Notebook: mutations to a minibinder against a hemerythrin-like domain protein

The target was a bacterial hemerythrin-like domain-containing protein, and the binder was a 65-residue helical minibinder. Poses and outcomes alike were computed, with predicted binding judged from modelled interfaces; nothing was measured.

Target: MPAFLFCSAQNLCKFFNSKIINGVRMKRSEYLVPLSWEHHSALVNANRIKLGVENKAPLSVIQEFVEYIWEHDLLPHFEREEEVILSREEADKIPTDIKERTLAEHQEFSTLFDQILQTAEEAEKKKLLKRFADLLVAHVRFEESEFFPSVEKEFSQEALKEIGKELKERHVPACFTWEPPFWKQ
Starting binder: MSEAARRILRRLERLRREVKESDLSEEEKREIFRRLSQIERDFKRGEYDEDEANELIDSIQAIYL

Computed backbone of the complex, before any changes:
């Protein structure tokens, strides 16, 4: 009797199943916690952008929000990951594909941001804003599930403490209020 | 109320109790409660589906639990 194998959902199943099969989520190192709070805020902000587009808020209003979070939240967050974590000699032990993906996605955000600023055509700007939000969610998932665990595995407790001090000193608390609240109907 | 909404609200109530009983500092507890309250308000307003709400709750839980 022939057996048929289904491969079509392989990537989605692996992501979801690895979290389920392991059954245990490892606690975040206290020294990376400031970055994980910034990731929580990024998930909130990504949803606000998505809802703004879905609710047909004026694109200039959504763009103003994206400009703010880029300058005040995202670019400084990416710079801290690069300057505080990836600059260290210990980062040589992180798998090359994980480091390359981290840096490539940070660059993709910069490219998307520039494209959002430059694009005047409404339909294209909508696509770019949605893509920005989707990338933000995917990037947070990647860093929380792959990049941060690699740092926690390969860095000594002493190195993590040094990183944690720098990250805590440079952490900017999220501001949840924004006017106008364009994502609300 | 939908069954999804009941699940999310029960999860939020359970997590609030766990945080209240934890050894976290009062400042940490206050920040977590603030963010959980934000998730609840936004969920009730229809801004998240169940999966999105769970992802936000997971992101908080992963930090402390």
């Amino acid at each position: 009797m022939p057996a048929f194998l289904f491969c079509s959902a392989q990537n989605l199943c692996k992501f979801f199943n690895s979290k389920i099969i392991n059954g245990v989520r490892m606690k975040r190192s206290e020294y990376l916690v400031p970055l994980s709070w910034e990731h929580h805020s990024a998930l909130v902000n990504a949803n606000r952008i998505k809802l703004g587009v879905e609710n047909k808020a004026p694109l200039s209003v959504i763009q103003e929000f994206v400009e703010y979070i880029w300058e005040h939240d995202l670019l400084p967050h990416f710079e801290r990951e690069e300057e505080v974590i990836l600059s260290r000699e210990e980062a040589d032990k992180i798998p090359t594909d994980i480091k390359e993906r981290t840096l490539a996605e940070h660059q993709e955000f910069s490219t998307l941001f520039d494209q959002i600023l430059q694009t005047a055509e409404e339909a294209e700007k909508k696509k770019l804003l949605k893509r920005f939000a989707d990338l933000l969610v995917a990037h947070v998932r990647f860093e929380e599930s792959e990049f941060f665990p690699s740092v926690e595995k390969e860095f000594s407790q002493e190195a993590l403490k040094e990183i944690g001090k720098e990250l805590k000193e440079r952490h900017v608390p999220a501001c949840f209020t924004w006017e106008p609240p364009f994502w609300k109907q | 109320m939908s069954e999804a909404a009941r699940r999310i609200l029960r999860r939020l109530e359970r997590l609030r109790r766990e945080v209240k009983e934890s050894d976290l500092s009062e400042e940490e507890k206050r920040e977590i409660f603030r963010r959980l309250s934000q998730i609840e308000r936004d969920f009730k307003r229809g801004e998240y589906d169940e999966d999105e709400a769970n992802e936000l709750i997971d992101s908080i839980q992963a930090i402390y639990l």

In the starting model, binder helices 2 and 3 lay across the target around Trp37 and His40. From helix 2, Ile32 rested on Trp37, and Arg35 reached Trp37, His40 and Phe176 and hydrogen-bonded to Ser41. From helix 3, Ile60 and Ile63 covered Trp37, while Glu55 formed a salt bridge with target Arg141. In the loop between them, the backbone of Glu47 hydrogen-bonded to Asn47, and Tyr48 leaned on the same target residue. This design was the first reference.

Trial 1. Two mutations were made: tyrosine 48 to phenylalanine in the loop and isoleucine 60 to phenylalanine in helix 3. Tyr48 had rested on target Asn47, and Ile60 on Trp37 and His40. Together they were predicted to leave a much weaker binder, and the reference stayed. The model no longer placed the binder reliably, so no new contacts could be read. Phenylalanine may have been too bulky at position 60, but the pair does not isolate it.

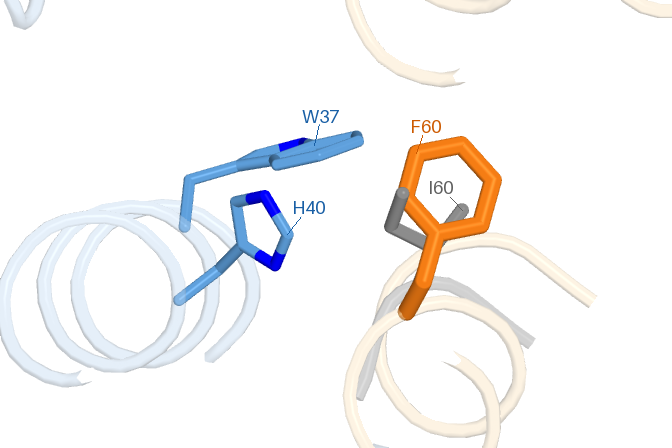
Isoleucine 60 to phenylalanine laid onto the earlier pose, with the old side chain gray, the new one orange, and target Trp37 and His40 blue. Each close-up shows one of several predicted models, with close polar atoms joined by dashes; the text goes by what most predictions agree on, which may be fewer bonds.

Trial 2. The mutations were serine 59 to histidine and alanine 62 to glycine, both in helix 3. Ser59 had hydrogen-bonded to target His40; the backbone of Ala62 had hydrogen-bonded to that of Arg28. The predicted affinity conferred by the pair exceeded that of the reference, and both were carried forward. His59 now lay against His39, His40 and Glu144 and hydrogen-bonded to the backbone of Ser36. Gly62 kept its backbone bond, and binder Arg35 gained a hydrogen bond to His40. The larger histidine side chain probably helped by covering more of the target.

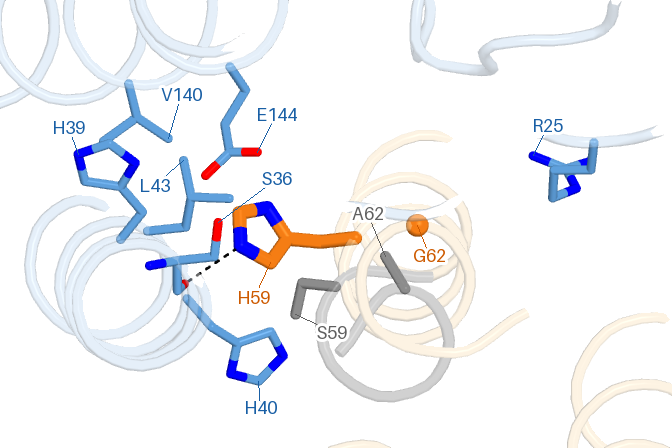
Serine 59 to histidine and alanine 62 to glycine, with target Arg25, Ser36, His39, His40, Leu43, Val140 and Glu144.

Trial 3. Glutamate 31 to lysine, in helix 2, was paired with isoleucine 63 to asparagine, in helix 3. Glu31 had lain against target Trp37, and Ile63 against Val33, Ser36 and Trp37. Entry for the pair: relative to the reference, predicted binding deteriorated sharply, and neither mutation was kept. The pose was again too uncertain to read, so the contacts could not show which change did the harm.

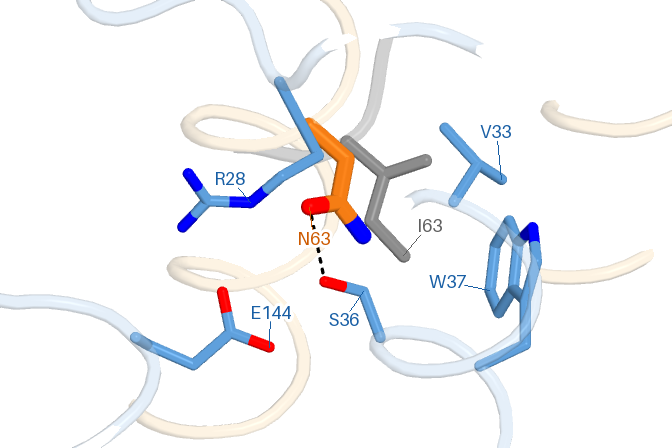
Isoleucine 63 to asparagine, with target Arg28, Val33, Ser36, Trp37 and Glu144.

Trial 4. The mutations were tyrosine 48 to methionine in the loop and glutamate 52 to leucine at helix 3. Tyr48 had rested on target Asn47, which Glu52 only grazed in the current reference. With both made, binding to the target would probably be improved, and the pair was carried forward. Leu52 now sat firmly against Asn47, while Met48 made only slight contact there. Nearby, binder Glu47 exchanged Leu51 for Lys184, and Leu56 reached Val44. The contact gained by Leu52 is a plausible source of the improvement, though the two mutations were not separated.

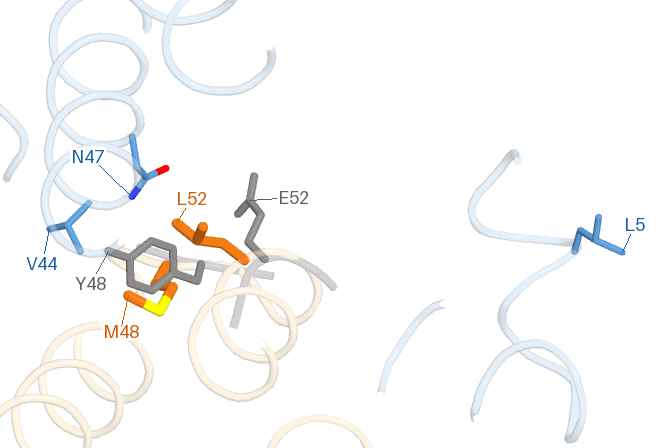
Glutamate 52 to leucine and tyrosine 48 to methionine, with target Leu5, Val44 and Asn47.

Trial 5. Isoleucine 32 to leucine, in helix 2, was joined by leucine 52 to phenylalanine, in helix 3. Ile32 had rested on target Trp37, and Leu52 on Asn47. It would seem that the pair left predicted affinity lower, and the reference stood. Phe52 spread over Leu43, Val44 and Asn47, but Leu32 held no steady contact and Glu55 lost its touch on Leu43. The missing contact with Trp37 may have outweighed the broader one at position 52.

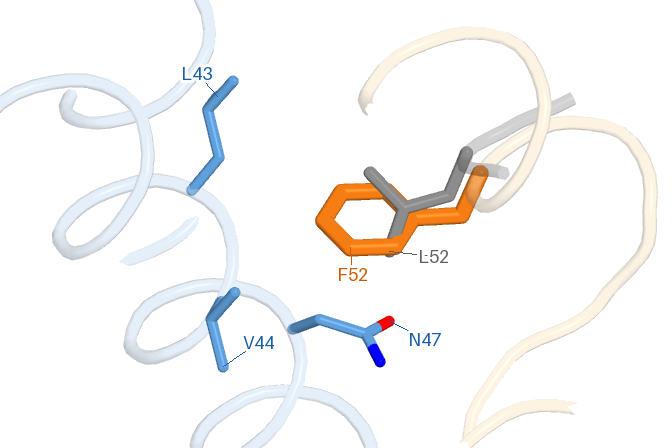
Leucine 52 to phenylalanine, with target Leu43, Val44 and Asn47.

Trial 6. The mutations were arginine 35 to methionine in helix 2 and glutamate 55 to tryptophan in helix 3. The Arg35 side chain had hydrogen-bonded to His40, Ser41 and the backbone of Trp37, while lying against Trp37, His40 and Phe176. Glu55 had touched Leu43 and paired with Arg141. The two were predicted to leave a much weaker binder, and were dropped. Met35 kept only His40; Trp55 covered Leu43, Arg141 and Glu144. Binder Asp51 took up a salt bridge with Arg141, but Ile32 lost Trp37 and Glu47 lost its hydrogen bond to Trp183. Methionine cannot replace arginine's hydrogen bonds, which probably accounts for part of the drop.

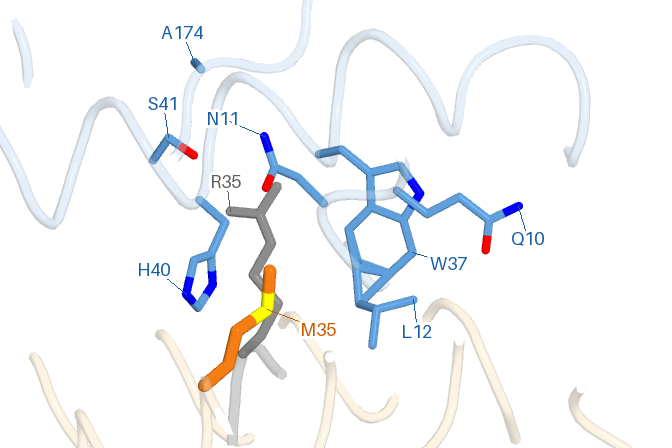
Arginine 35 to methionine, with target Gln10, Asn11, Leu12, Trp37, His40, Ser41 and Ala174.

Trial 7. Arginine 34 to alanine, in helix 2, came with isoleucine 63 to valine, in helix 3. The Arg34 side chain had hydrogen-bonded to the backbone of target Ala174; Ile63 had covered Val33, Ser36 and Trp37. The predicted affinity conferred by the pair trailed that of the reference, which remained in place. Ala34 made no steady contact, and Val63 lost Ser36. His59 gained a hydrogen bond to Glu144, but Arg35 lost its bonds to His40, Ser41 and the backbone of Trp37. Those lost polar contacts are a likely reason, shared between two mutations.

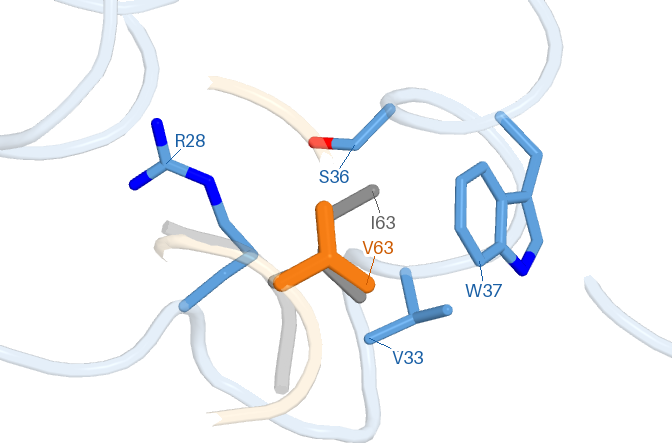
Isoleucine 63 to valine, with target Arg28, Val33, Ser36 and Trp37.

Trial 8. Glycine 62 to serine, in helix 3, was tried with leucine 65 to asparagine at the chain's end. Gly62 had held a backbone-to-backbone hydrogen bond with target Arg28, and Leu65 had rested on Lys19. Entry for the pair: relative to the reference, predicted binding persisted about unchanged, and the reference was retained. Ser62 kept the backbone bond, Asn65 just grazed Lys27, and His59 exchanged His39 for Ser36. The contact between Leu65 and Lys19 probably mattered little.

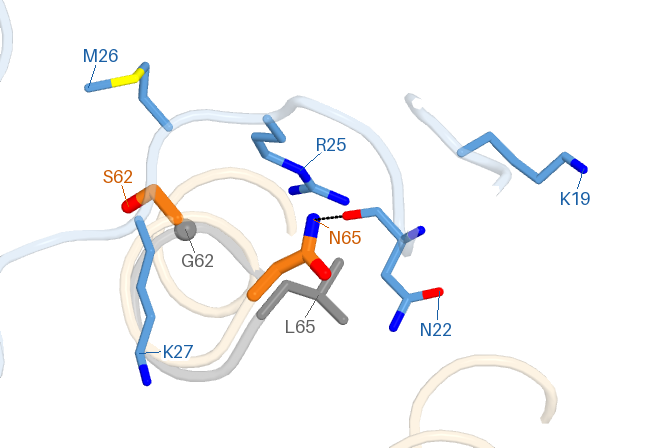
Glycine 62 to serine and leucine 65 to asparagine, with target Lys19, Asn22, Arg25, Met26 and Lys27.

Trial 9. Two helix 3 mutations were made: isoleucine 60 to valine and isoleucine 63 to asparagine. Ile60 had covered target Trp37 and His40; Ile63 had covered Val33, Ser36 and Trp37. If made, the pair would probably leave binding about untouched, so the reference did not change. Val60 kept Trp37 alone. Asn63 kept Val33 and Trp37 and hydrogen-bonded to Ser36, while Arg35 lost its bond to His40. Asparagine's new hydrogen bond may have offset some lost nonpolar contact. Asn63 was thus tolerated here, unlike its pairing with Lys31 on an earlier reference.

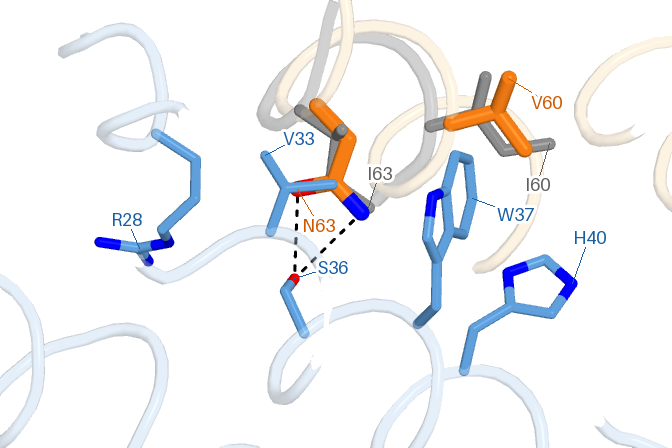
Isoleucine 63 to asparagine and isoleucine 60 to valine, with target Arg28, Val33, Ser36, Trp37 and His40.

Trial 10. The mutations were glutamate 47 to isoleucine in the loop and glutamate 55 to aspartate in helix 3. Glu47 had hydrogen-bonded to target Trp183, lain against Trp183 and Lys184, and bonded through its backbone to Asn47. Glu55 had touched Leu43 and paired with Arg141. It would seem that the two left predicted affinity far lower, and they were not kept. Ile47 held the backbone bond and touched Leu51 and Lys184, but lost Trp183. Asp55 kept the salt bridge but not Leu43. Isoleucine's inability to hydrogen-bond through its side chain may have contributed, though the contacts do not fully explain so large a drop.

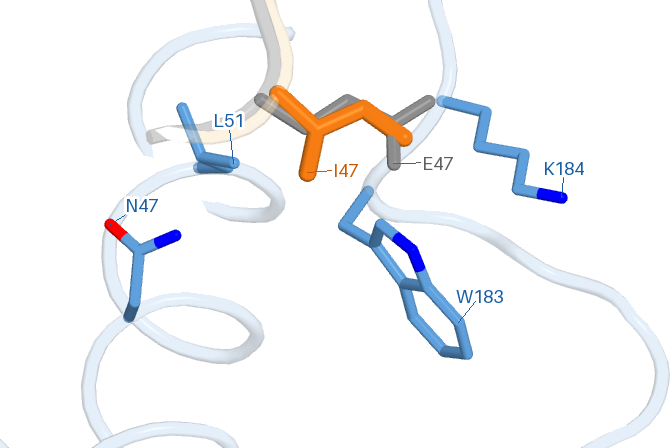
Glutamate 47 to isoleucine, with target Asn47, Leu51, Trp183 and Lys184.

Trial 11. In helix 2, glutamine 38 became asparagine and arginine 45 became glutamate. Gln38 had lain against target Phe176, and Arg45 had sat near Lys184, positive beside positive. The pair was predicted to leave an about equally good binder, and the reference stayed. Asn38 still met Phe176, and Glu45 formed a salt bridge with Lys184. Binder Arg41, however, came close to target Arg48, and that repulsion may have offset the new attraction.

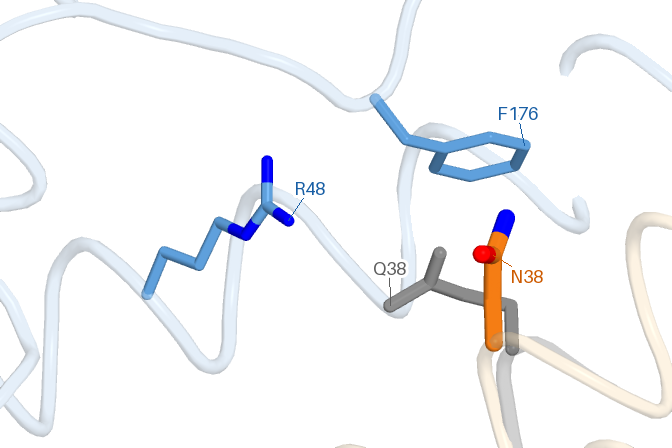
Glutamine 38 to asparagine, with target Arg48 and Phe176.

Trial 12. The helix 3 mutations were histidine 59 to asparagine and glutamine 61 to tyrosine. His59 had covered target His39, His40 and Glu144 and hydrogen-bonded to the backbone of Ser36; Gln61 had only grazed Lys19. The predicted affinity conferred by the pair trailed that of the reference, and neither was adopted. Asn59 made a hydrogen bond to His40 but lost the rest, Tyr61 brushed Arg25, and Arg35 lost its bond to His40. The smaller asparagine probably covered too little.

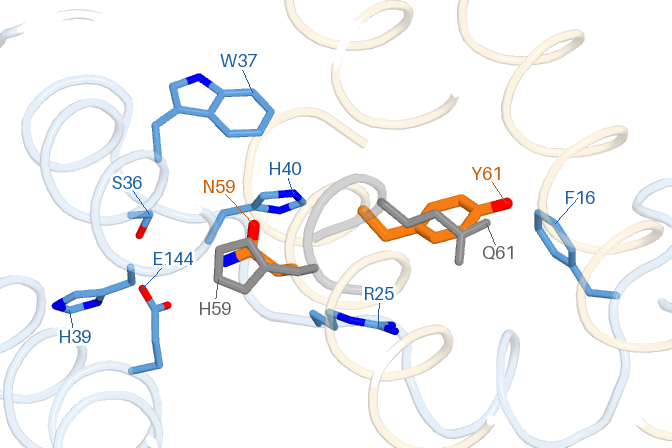
Histidine 59 to asparagine and glutamine 61 to tyrosine, with target Phe16, Arg25, Ser36, Trp37, His39, His40 and Glu144.

Trial 13. Isoleucine 63 to phenylalanine and tyrosine 64 to phenylalanine were made at the end of helix 3. Ile63 had covered target Val33, Ser36 and Trp37; Tyr64 had only grazed Lys27. Entry for the pair: relative to the reference, predicted binding persisted about unchanged, and the reference was kept. Phe63 held all three residues and added Arg28, while Phe64 touched as little as before. Binder Ile39 reached His40, but Arg35 lost its bond there and Leu56 lost Val44. Gains and losses may simply have balanced.

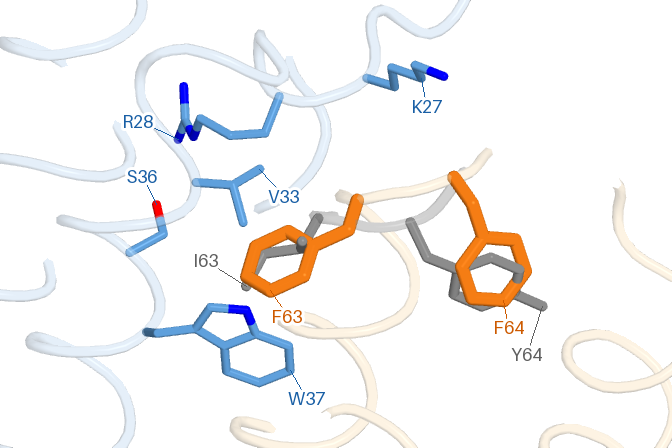
Isoleucine 63 to phenylalanine and tyrosine 64 to phenylalanine, with target Lys27, Arg28, Val33, Ser36 and Trp37.

Trial 14. Isoleucine 63 to methionine, in helix 3, was combined with leucine 65 to phenylalanine at the chain's end. Ile63 had covered target Val33, Ser36 and Trp37, and Leu65 had rested on Lys19. With both made, binding would probably be improved, and the pair was carried forward. Met63 kept the same three neighbors, whereas Phe65 gave up Lys19 for a slight touch on Lys27. His59 gained a hydrogen bond to Glu144 but lost the one to the backbone of Ser36. These mixed contacts do not clearly explain the gain.

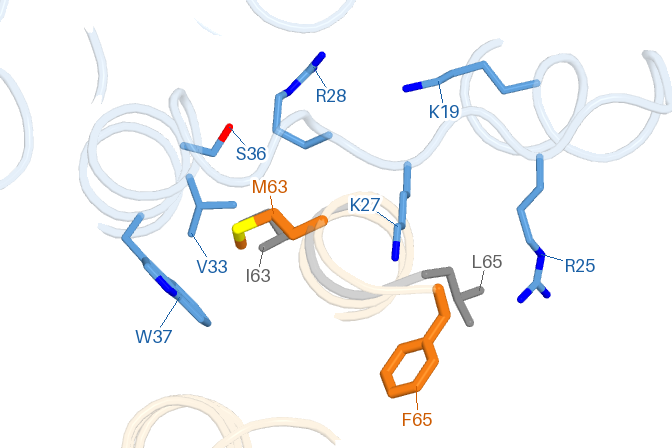
Isoleucine 63 to methionine and leucine 65 to phenylalanine, with target Lys19, Arg25, Lys27, Arg28, Val33, Ser36 and Trp37.

Trial 15. Methionine 48 to glutamine, in the loop, was paired with isoleucine 60 to valine, in helix 3. Met48 had only grazed target Asn47, while Ile60 had covered Trp37 and His40. It would seem that the pair left predicted affinity about where it was, and the reference stood. Gln48 brushed Val44 and Asn47, and Val60 kept Trp37 but not His40. Valine, still nonpolar, probably preserved enough of the contact.

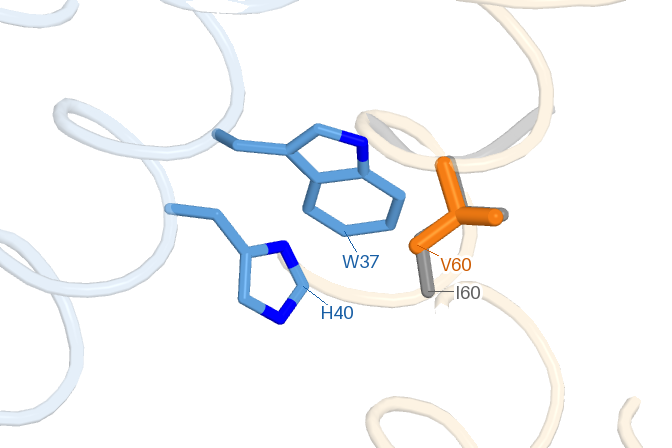
Isoleucine 60 to valine, with target Trp37 and His40.

Trial 16. In helix 2, arginine 34 became glutamine and arginine 45 became lysine. Arg34 had lain against target Phe176, and Arg45 had sat near the like-charged Lys184. The pair was predicted to leave an about equally good binder, and the reference was unchanged. Gln34 made only slight contact with Phe176, and Leu56 reached Val44. Lys45 kept the positive charge near Lys184, so little change there was to be expected.

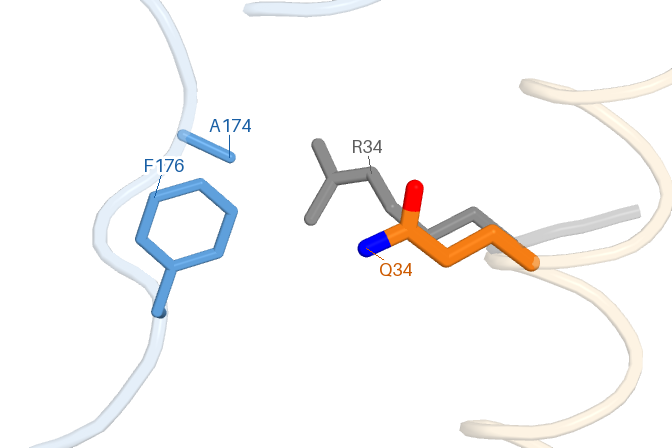
Arginine 34 to glutamine, with target Ala174 and Phe176.

The best design overall was the one from trial 14. It carried Met48, Leu52, His59, Gly62, Met63 and Phe65, and its predicted binding was far stronger than the starting design's.

Final binder: MSEAARRILRRLERLRREVKESDLSEEEKREIFRRLSQIERDFKRGEMDEDLANELIDHIQGMYF

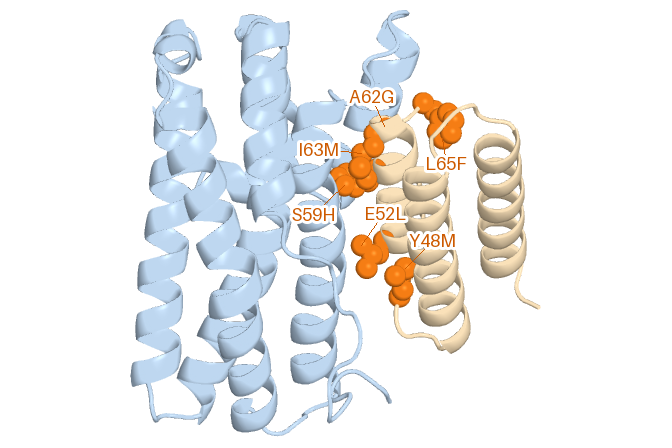
The whole final complex, with the target pale blue, the binder pale orange, and the side chains that differ from the start as orange spheres.

What this target wants from a binder, as far as the predictions favor anything, is a nonpolar surface over Trp37 bordered by well-placed polar groups. At position 60 they favored isoleucine or valine; phenylalanine appeared only in a failed pair. Position 63 was more forgiving: methionine belonged to the best design, and phenylalanine and asparagine were each tolerated in at least one pair. Histidine at 59 suited the patch formed by Ser36, His39, His40 and Glu144, and asparagine there came with a loss. Arginine at 35 and glutamates at 47 and 55 are worth keeping, since every pair that replaced one fell far behind, although no trial isolated them. Leucine at 52 came with a gain against Asn47. Positions 38 and 45 accepted the changes tried, and 34 accepted glutamine, while alanine there was part of a weaker pair. The changes to avoid are those that strip hydrogen bonds from Arg35 or Glu47, or that pair a new lysine at 31 with a polar residue at 63.